# Side-chain preferences of a nanobody against a fungal carrier domain

A protein surface that mixes greasy side chains with charges and exposed backbone poses a double problem: a binder must cover the nonpolar parts without leaving polar groups stranded. The carrier domain of nonribosomal peptide synthetase 4 from Gibberella zeae presents such a surface, built from helices and loops. All structures and outcomes described here were computed, and none was tested experimentally.

Target sequence: TDTTFVGQLLRKIWASVLRIPDESKLSGRSFISLGGDSIMAMQVMSRCRDHSIQLTMRDIMSGKSISDLVTLIEKEG

Starting nanobody: EVQLVESGGGLVQPGGSLRLSCAASGFTVRTYFIAWFRQAPGKEREGVSGILAEYDLTYYADSVKGRFTISSDNAKNTVYLQMNSLRPEDTAVYYCARLKGSRYERDNPKNYDYWGKGTLVTVSS

Predicted complex (target, then binder):
């Protein structure tokens, strides 16, 4: 379903913004723990909006993993 | 004006190959999920393959995996479907379509906001 694709996309966006090309290093980690900051989070928000995905600064900076965020996005729609 | 124009359909023998093209105008294909659907007589339109070129994300229906390859030429704003090892059951009108946004379910035709007119592929002896 769409949740698998959204997760794949979010992983690609994080990898690009965080400059971590090995996506396996993202698993189970929060944006902050991977070295993300609020400027990078704004970039993530912008790329997500380009794809009709709404995430807030709080969502991204809150300690949620990609899996947690996918669950949040699914609940929204 | 957003348009999608398919080409490359035709008559081919079983085991043969065809390459379909989906030329887009009015938007940039790189940033949208572009999918091929097909519809055989008396059947519902079904998803075949799709690509989001920006992030190199591809999708294939189980029935076409290993035989079909989707690709994008972003400079030409065109998506291609290379169809190899064609079978009679691949006979259908093939449509390309643009998903409204990547959050939407890819396998639901109602989530696609623009469609081409289709190109006929006939696989027969």
């Amino acid at each position: 379903t769409d949740t698998t694709f959204v997760g794949q996309l979010l992983r690609k966006i994080w990898a690009s913004v965080l400059r971590i090309p090995d996506e396996s290093k993202l698993s189970g980690r929060s944006f902050i723990s991977l070295g993300g900051d609020s400027i990078m989070a704004m970039q993530v928000m912008s790329r997500c909006r380009d794809h009709s995905i709404q995430l807030t600064m709080r969502d991204i900076m809150s300690g949620k993993s990609i899996s947690d965020l996918v669950t949040l996005i699914e609940k929204e729609g | 004006e957003v348009q999608l124009v398919e080409s490359g359909g035709g008559l081919v023998q079983p085991g043969g190959s065809l390459r379909l093209s989906c030329a887009a105008s009015g938007f940039t294909v790189r940033t949208y999920f572009i999918a091929w659907f097909r519809q055989a007589p008396g059947k519902e339109r079904e998803g075949v393959s799709g690509i989001l070129a920006e992030y190199d994300l591809t999708y294939y229906a189980d029935s076409v995996k290993g035989r079909f390859t989707i690709s994008s030429d972003n400079a030409k704003n065109t998506v291609y479907l290379q169809m190899n090892s064609l079978r009679p059951e691949d006979t259908a009108v093939y449509y390309c379509a643009r998903l409204k946004g990547s959050r939407y379910e890819r396998d639901n035709p109602k989530n696609y906001d623009y469609w081409g007119k289709g190109t006929l592929v006939t696989v027969s002896s």

Residues are numbered sequentially along each chain, not by an antibody scheme. Every swap was made in the nanobody, and each mutant was built from and compared with the best design so far.

## The contacts around target Phe5 and His51

The first mutant combined Leu57 to Phe, Ser102 to Gly and Arg103 to Lys. Leu57, in CDR2, lay against target Phe5, Gln8, Leu9 and Lys12, while both CDR3 residues hydrogen-bonded to target His51. The swaps were expected to reduce affinity greatly. No reliable pose emerged, perhaps because glycine removed a hydroxyl and loosened the loop.

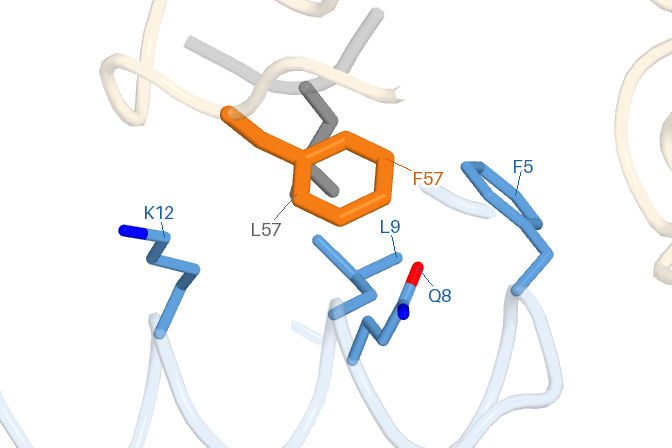
Leu57 to Phe beside target Phe5, Gln8, Leu9 and Lys12, with the old side chain gray, the new one orange and target residues blue. Here and below, any dashes link polar atoms that lie close in one sampled model; the discussion ignores those that don't recur across predictions.

Phe33 to Ile came next, with Tyr104 to Lys and Glu105 to Tyr. Phe33, in CDR1, rested on target Phe5, Tyr104 grazed target Ser52, and Glu105 had no lasting partner. Affinity was expected to fall. The binding position became uncertain, possibly through loss of the ring-to-ring contact.

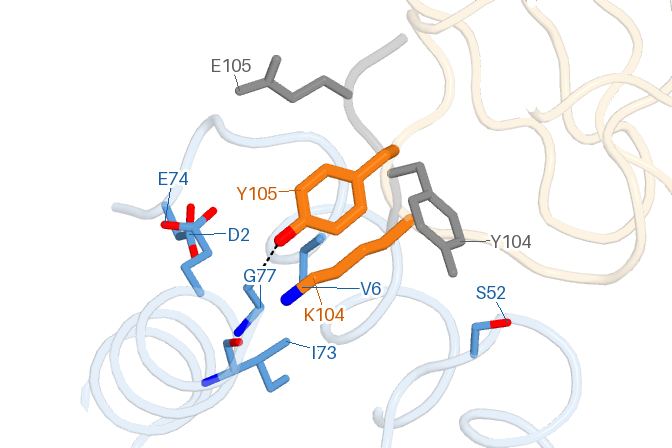
Tyr104 to Lys and Glu105 to Tyr near target Asp2, Val6, Ser52 and Glu74.

Leu57 to Val was paired with Arg103 to Lys, altering the contact around target Leu9 and a residue touching target His51 and Ser52. A large reduction in affinity was predicted, with no dependable pose. Lysine preserved the charge, but valine may have been too short to replace leucine.

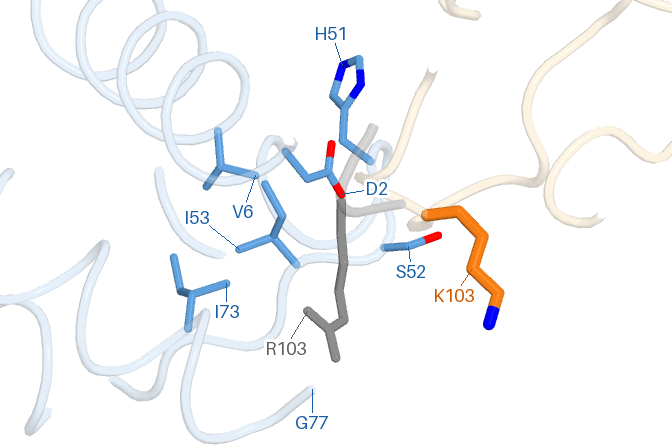
Arg103 to Lys near target His51, Ser52 and Ile53, with the mutant overlaid on the earlier pose.

## CDR2 and the helical face

Another mutant carried Phe33 to Leu, Tyr55 to Leu and Leu57 to Trp. Tyr55 had covered target Leu9, Lys12 and Ile13, and the other two met target Phe5. This combination was expected to reduce affinity sharply. It could not be placed with confidence, suggesting that shape mattered beyond hydrophobicity.

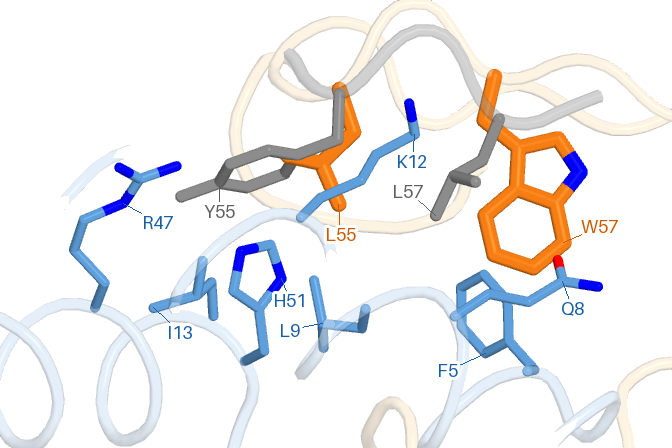
Leu57 to Trp and Tyr55 to Leu facing target Phe5, Leu9, Lys12 and Ile13.

Leu52, which touched target Phe5 and His51, was changed in a mutant containing Leu52 to Gly, Tyr55 to Ala and Tyr104 to Leu. Predicted affinity dropped steeply. The pose was unresolved, plausibly because truncating both CDR2 side chains removed much of the packing surface.

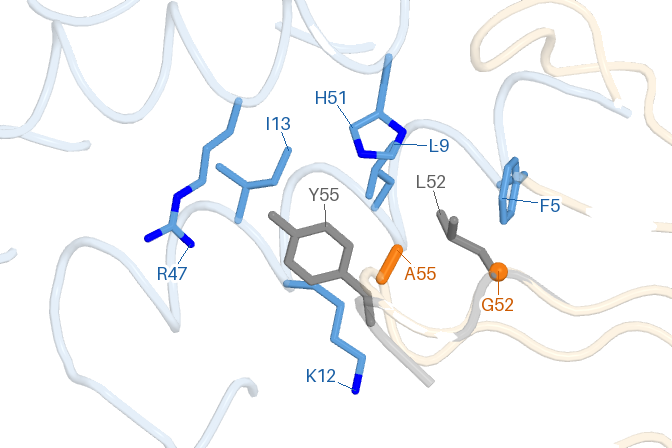
Tyr55 to Ala and Leu52 to Gly near target Phe5, Leu9, Lys12 and His51, with the mutant overlaid on the earlier pose.

Leu52 to Ile and Tyr55 to Phe made subtler changes to those same contacts, moving a branch point and removing a hydroxyl. They were expected to reduce affinity. No clear pose remained, so at least one of these details probably mattered.

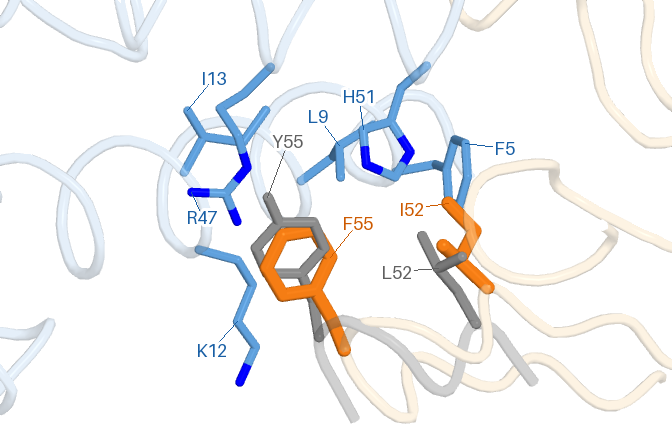
Tyr55 to Phe and Leu52 to Ile beside target Phe5, Leu9, Lys12 and His51.

Leu52 to Thr and Arg106 to Ile replaced two residues that leaned on target Phe5. The prediction was for lower affinity, without a settled pose. The shorter side chains may have left that ring poorly covered.

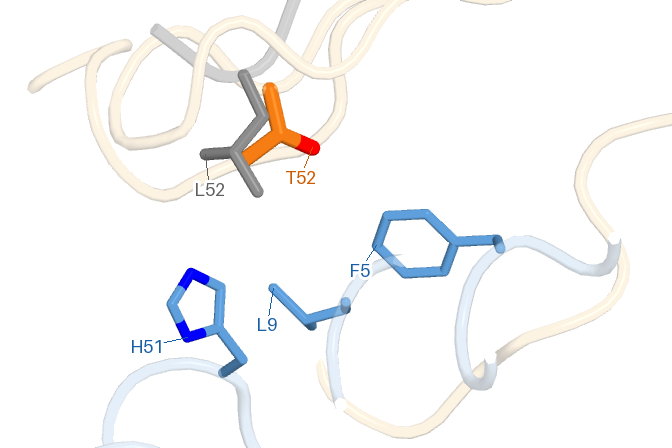
Leu52 to Thr near target Phe5, Leu9 and His51.

Leu52 to Phe with Tyr55 to Leu added a ring by target Phe5 and His51 and removed the one over target Leu9. Much weaker binding was expected. The complex was poorly defined, suggesting that the two shapes were not interchangeable.

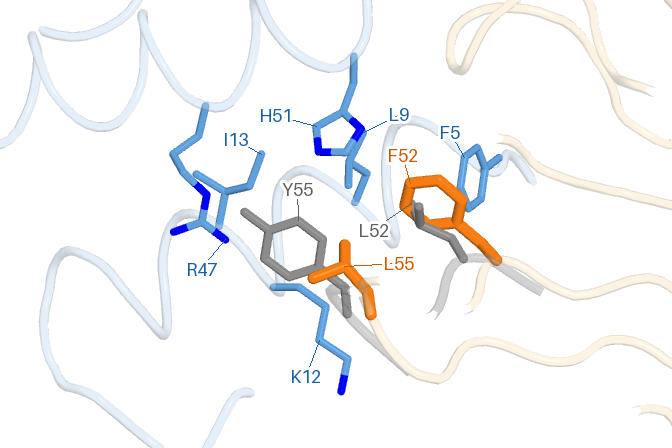
Tyr55 to Leu and Leu52 to Phe facing target Phe5, Leu9, Ile13 and His51.

## The rim around target His51 and Ser52

Phe33 to Ile, Glu54 to Tyr and Ser102 to Leu altered a contact with target Phe5 and both side chains that hydrogen-bonded to target His51. Together they were expected to reduce affinity. No trustworthy pose resulted, and leucine could not have supplied the serine's side-chain bond.

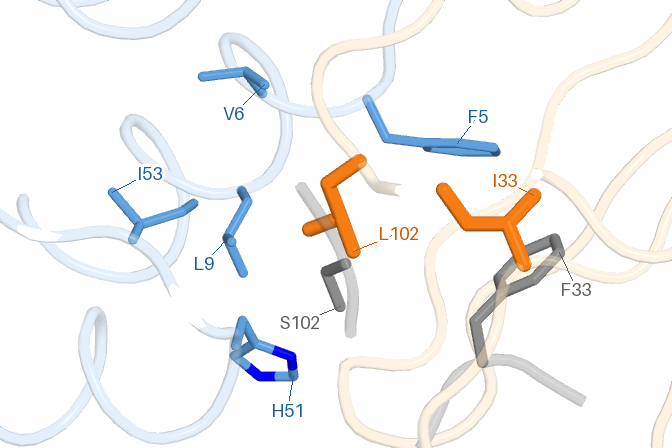
Ser102 to Leu and Phe33 to Ile near target Phe5, Val6 and His51.

Ile34 to Val was combined with Gly101 to Asn and Arg106 to Trp. Ile34 had no steady target partner, Gly101 skimmed target His51 and Ser52, and Arg106 touched target Phe5. This mutant was expected to enhance affinity and became the best design so far. Asn101 hydrogen-bonded to the backbone of target Ser52, while Val34 and Trp106 made no persistent contact. Binder Tyr59 now packed on target Phe5 and Gln8 and bonded to the latter, although binder Arg103 lost its hold on target His51 and Ser52. The new contacts probably outweighed that loss.

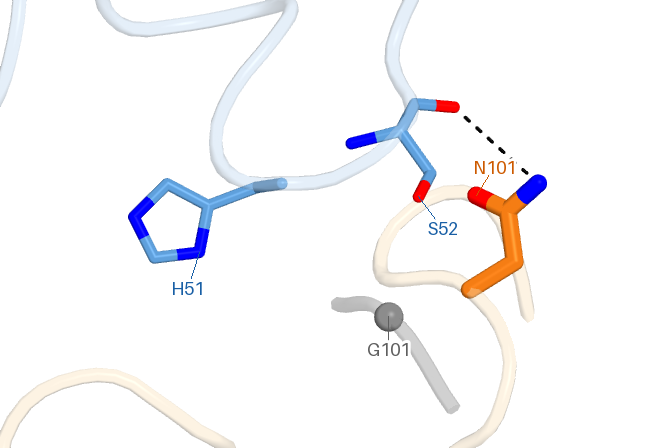
Gly101 to Asn beside target His51 and Ser52.

## The patch around target Gln8, Leu9 and Phe5

On this background, Leu52 to Ile accompanied Tyr55 to His. Both original residues touched target His51, and Tyr55 still covered target Leu9, Lys12 and Ile13. The pair was expected to reduce affinity markedly. The pose became unreliable, perhaps because histidine was too small and polar for this patch.

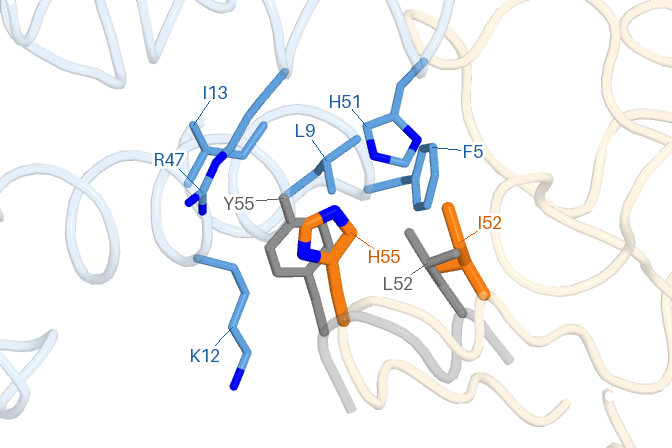
Tyr55 to His and Leu52 to Ile near target Leu9, Lys12, Ile13 and His51.

Leu57 to Phe and Tyr59 to Leu changed neighbors that shared target Phe5 and Gln8. Expected affinity declined. Phe57 kept the leucine's partners, but Leu59 touched only target Phe5, and the bond from binder Glu54 to target His51 disappeared. Lost hydrogen bonds offered a likely explanation.

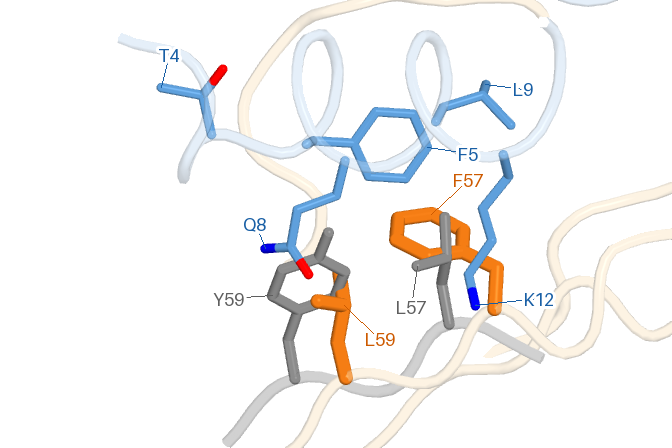
Leu57 to Phe and Tyr59 to Leu against target Phe5, Gln8, Leu9 and Lys12.

Phe33 to Trp was tried with Val34 to Ile and Arg103 to Leu. Phe33 met target Phe5, Val34 lacked a partner, and Arg103 only brushed residues including target Ser52 and Glu76. A reduction in affinity was predicted. Trp33 retained the contact with target Phe5, and Leu103 settled on target Ser52 as binder Asn101 stopped packing there. These modest changes did not clearly explain the result.

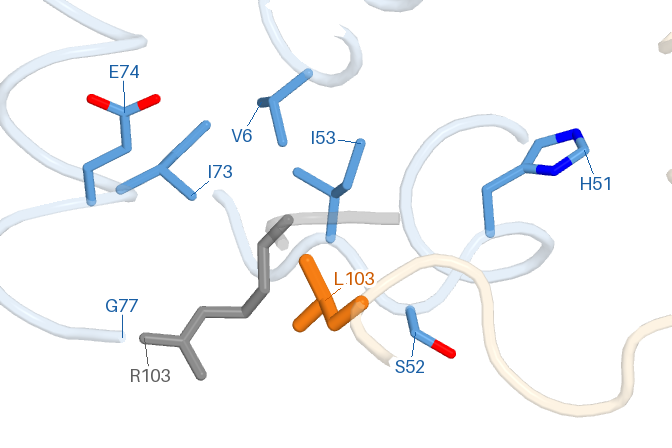
Arg103 to Leu near target Val6, Ser52 and Ile53.

Tyr55 to Arg and Tyr104 to Asp put charges in place of one ring on the target's Leu9 patch and another barely reaching target Phe5. Affinity was expected to suffer heavily. No convincing pose was found, and Arg55 may have been repelled by target Lys12 and Arg47.

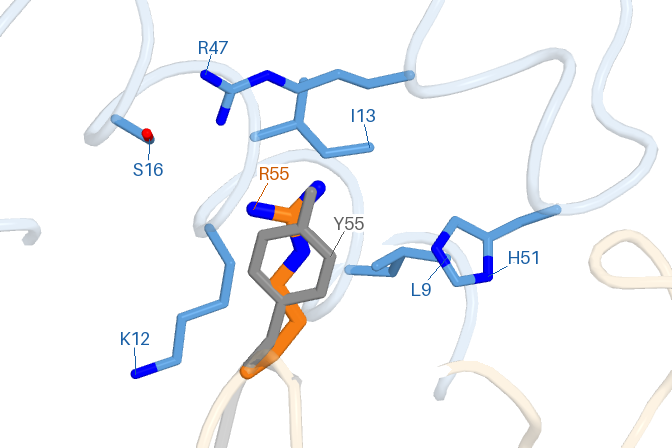
Tyr55 to Arg near target Leu9, Lys12 and Arg47, with the mutant overlaid on the earlier pose.

## The target's loops and flanking helices

Asn101 to Arg and Glu105 to Thr replaced the residue bonded to target Ser52 and an acid lying close to target Glu74. The swaps were expected to enhance affinity greatly, and both were carried forward. The pose shifted: Arg101 bonded to the backbone of target Asp50, and Thr105 packed on target Thr3 and bonded to target Thr4. Binder Tyr104 gained packing on target Phe5 and Val6 and a backbone bond to Phe5. Relief of charge repulsion may have let CDR3 settle closer, though neither swap was tested alone.

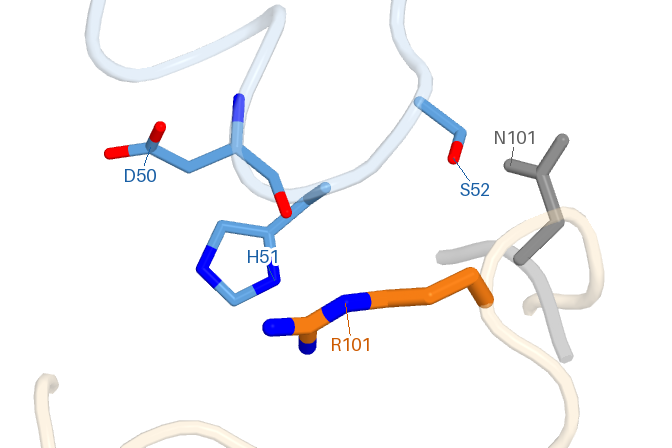
Asn101 to Arg beside target Asp50, His51 and Ser52.

Phe33 to Leu, Asp56 to His and Tyr59 to Arg followed. Both aromatic residues lay on target Phe5, Tyr59 also bonded to target Gln8, and Asp56 just reached target Lys12. A severe loss of affinity was expected. The pose was no longer secure, plausibly because two rings around target Phe5 had gone at once.

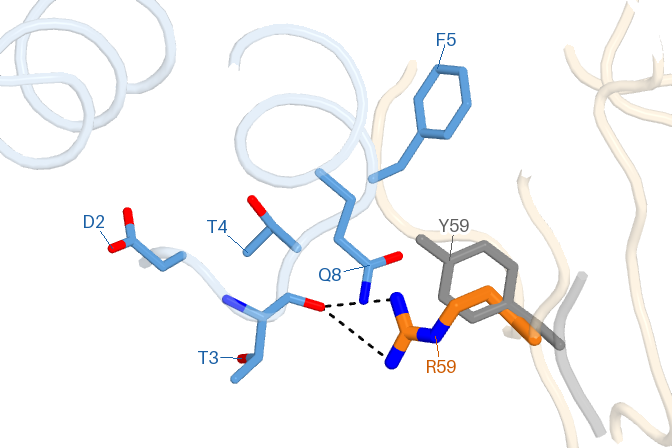
Tyr59 to Arg near target Thr4, Phe5 and Gln8.

Tyr55 to Trp was joined by Tyr104 to His. Tyr55 covered target Leu9, Lys12 and Ile13, while Tyr104 packed on target Phe5, Val6 and Ile53 and bonded to the backbone of target His51 and Ser52. This pair was expected to enhance affinity and was retained. Trp55 extended the packing to target Ser16 and Arg47 and bonded to target His51, as binder Glu54 lost its bond there. His104 kept the tyrosine's packing and added a backbone bond to target Thr4, while binder Arg101 now bonded to target Ser52. The broader indole probably helped, but credit could not be divided.

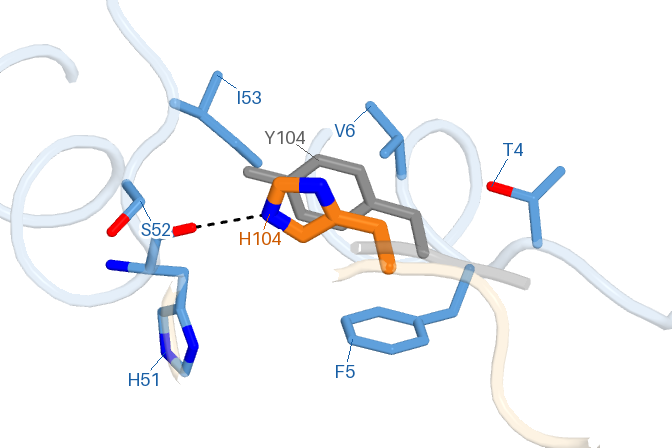
Tyr104 to His among target Thr4, Phe5, Val6, His51 and Ile53.

Arg101 to Asn and Asp107 to Asn removed the charges from residues contacting target Ser52 and Thr3, respectively. They were expected to reduce affinity substantially. Asn101 scarcely reached target Ser52, Asn107 lost its contact, and binder His104 released target Phe5 and Val6. The original pair probably supported the closer seating of CDR3.

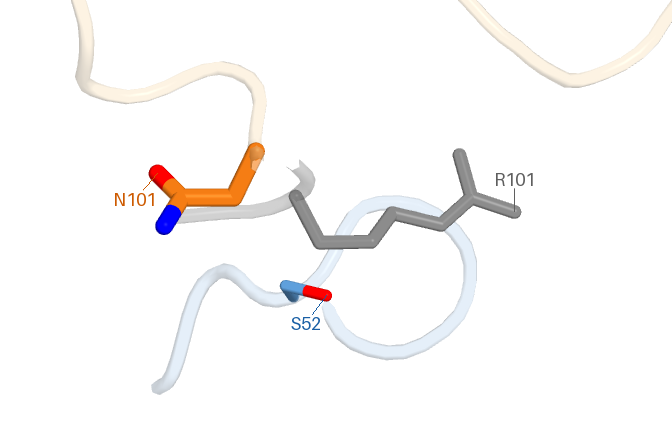
Arg101 to Asn near target Ser52, with the earlier binder overlaid on the new pose.

## What the site asks of a binder

The best design overall carried Ile34 to Val, Tyr55 to Trp, Gly101 to Arg, Tyr104 to His, Glu105 to Thr and Arg106 to Trp. Its interface was confidently modelled, and it was expected to enhance affinity greatly over the start.

Final nanobody: EVQLVESGGGLVQPGGSLRLSCAASGFTVRTYFVAWFRQAPGKEREGVSGILAEWDLTYYADSVKGRFTISSDNAKNTVYLQMNSLRPEDTAVYYCARLKRSRHTWDNPKNYDYWGKGTLVTVSS

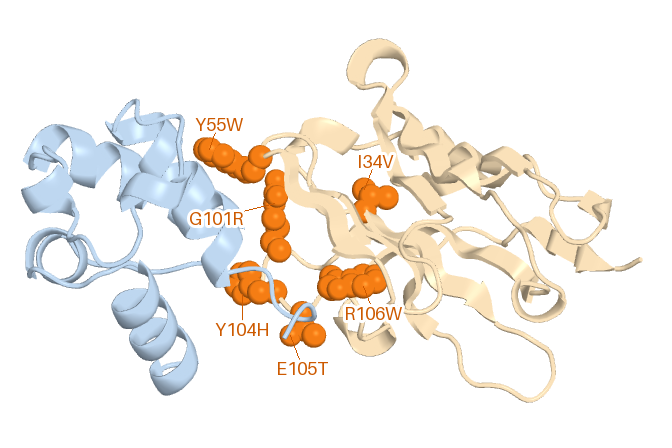
The final complex, with the target pale blue, the binder pale orange and side chains differing from the start as orange spheres.

The predictions favored enclosing target Phe5 with binder Phe33, Tyr59, Leu99 and His104, with the tyrosine also bonding to target Gln8. On the helical face, they favored leucines at binder positions 52 and 57 and a broad, hydrogen-bonding aromatic at 55. In CDR3, they favored arginine at 101 by target Ser52, a small neutral residue at 105, and Trp106 and Asp107 against target Thr3.

Because swaps always came in groups, these preferences remained inferences. The predictions argued against replacing the rings at binder positions 33 and 59 with nonaromatic side chains, shrinking or charging position 55, reshaping Leu52, and leaving an acid at 105 near target Glu74.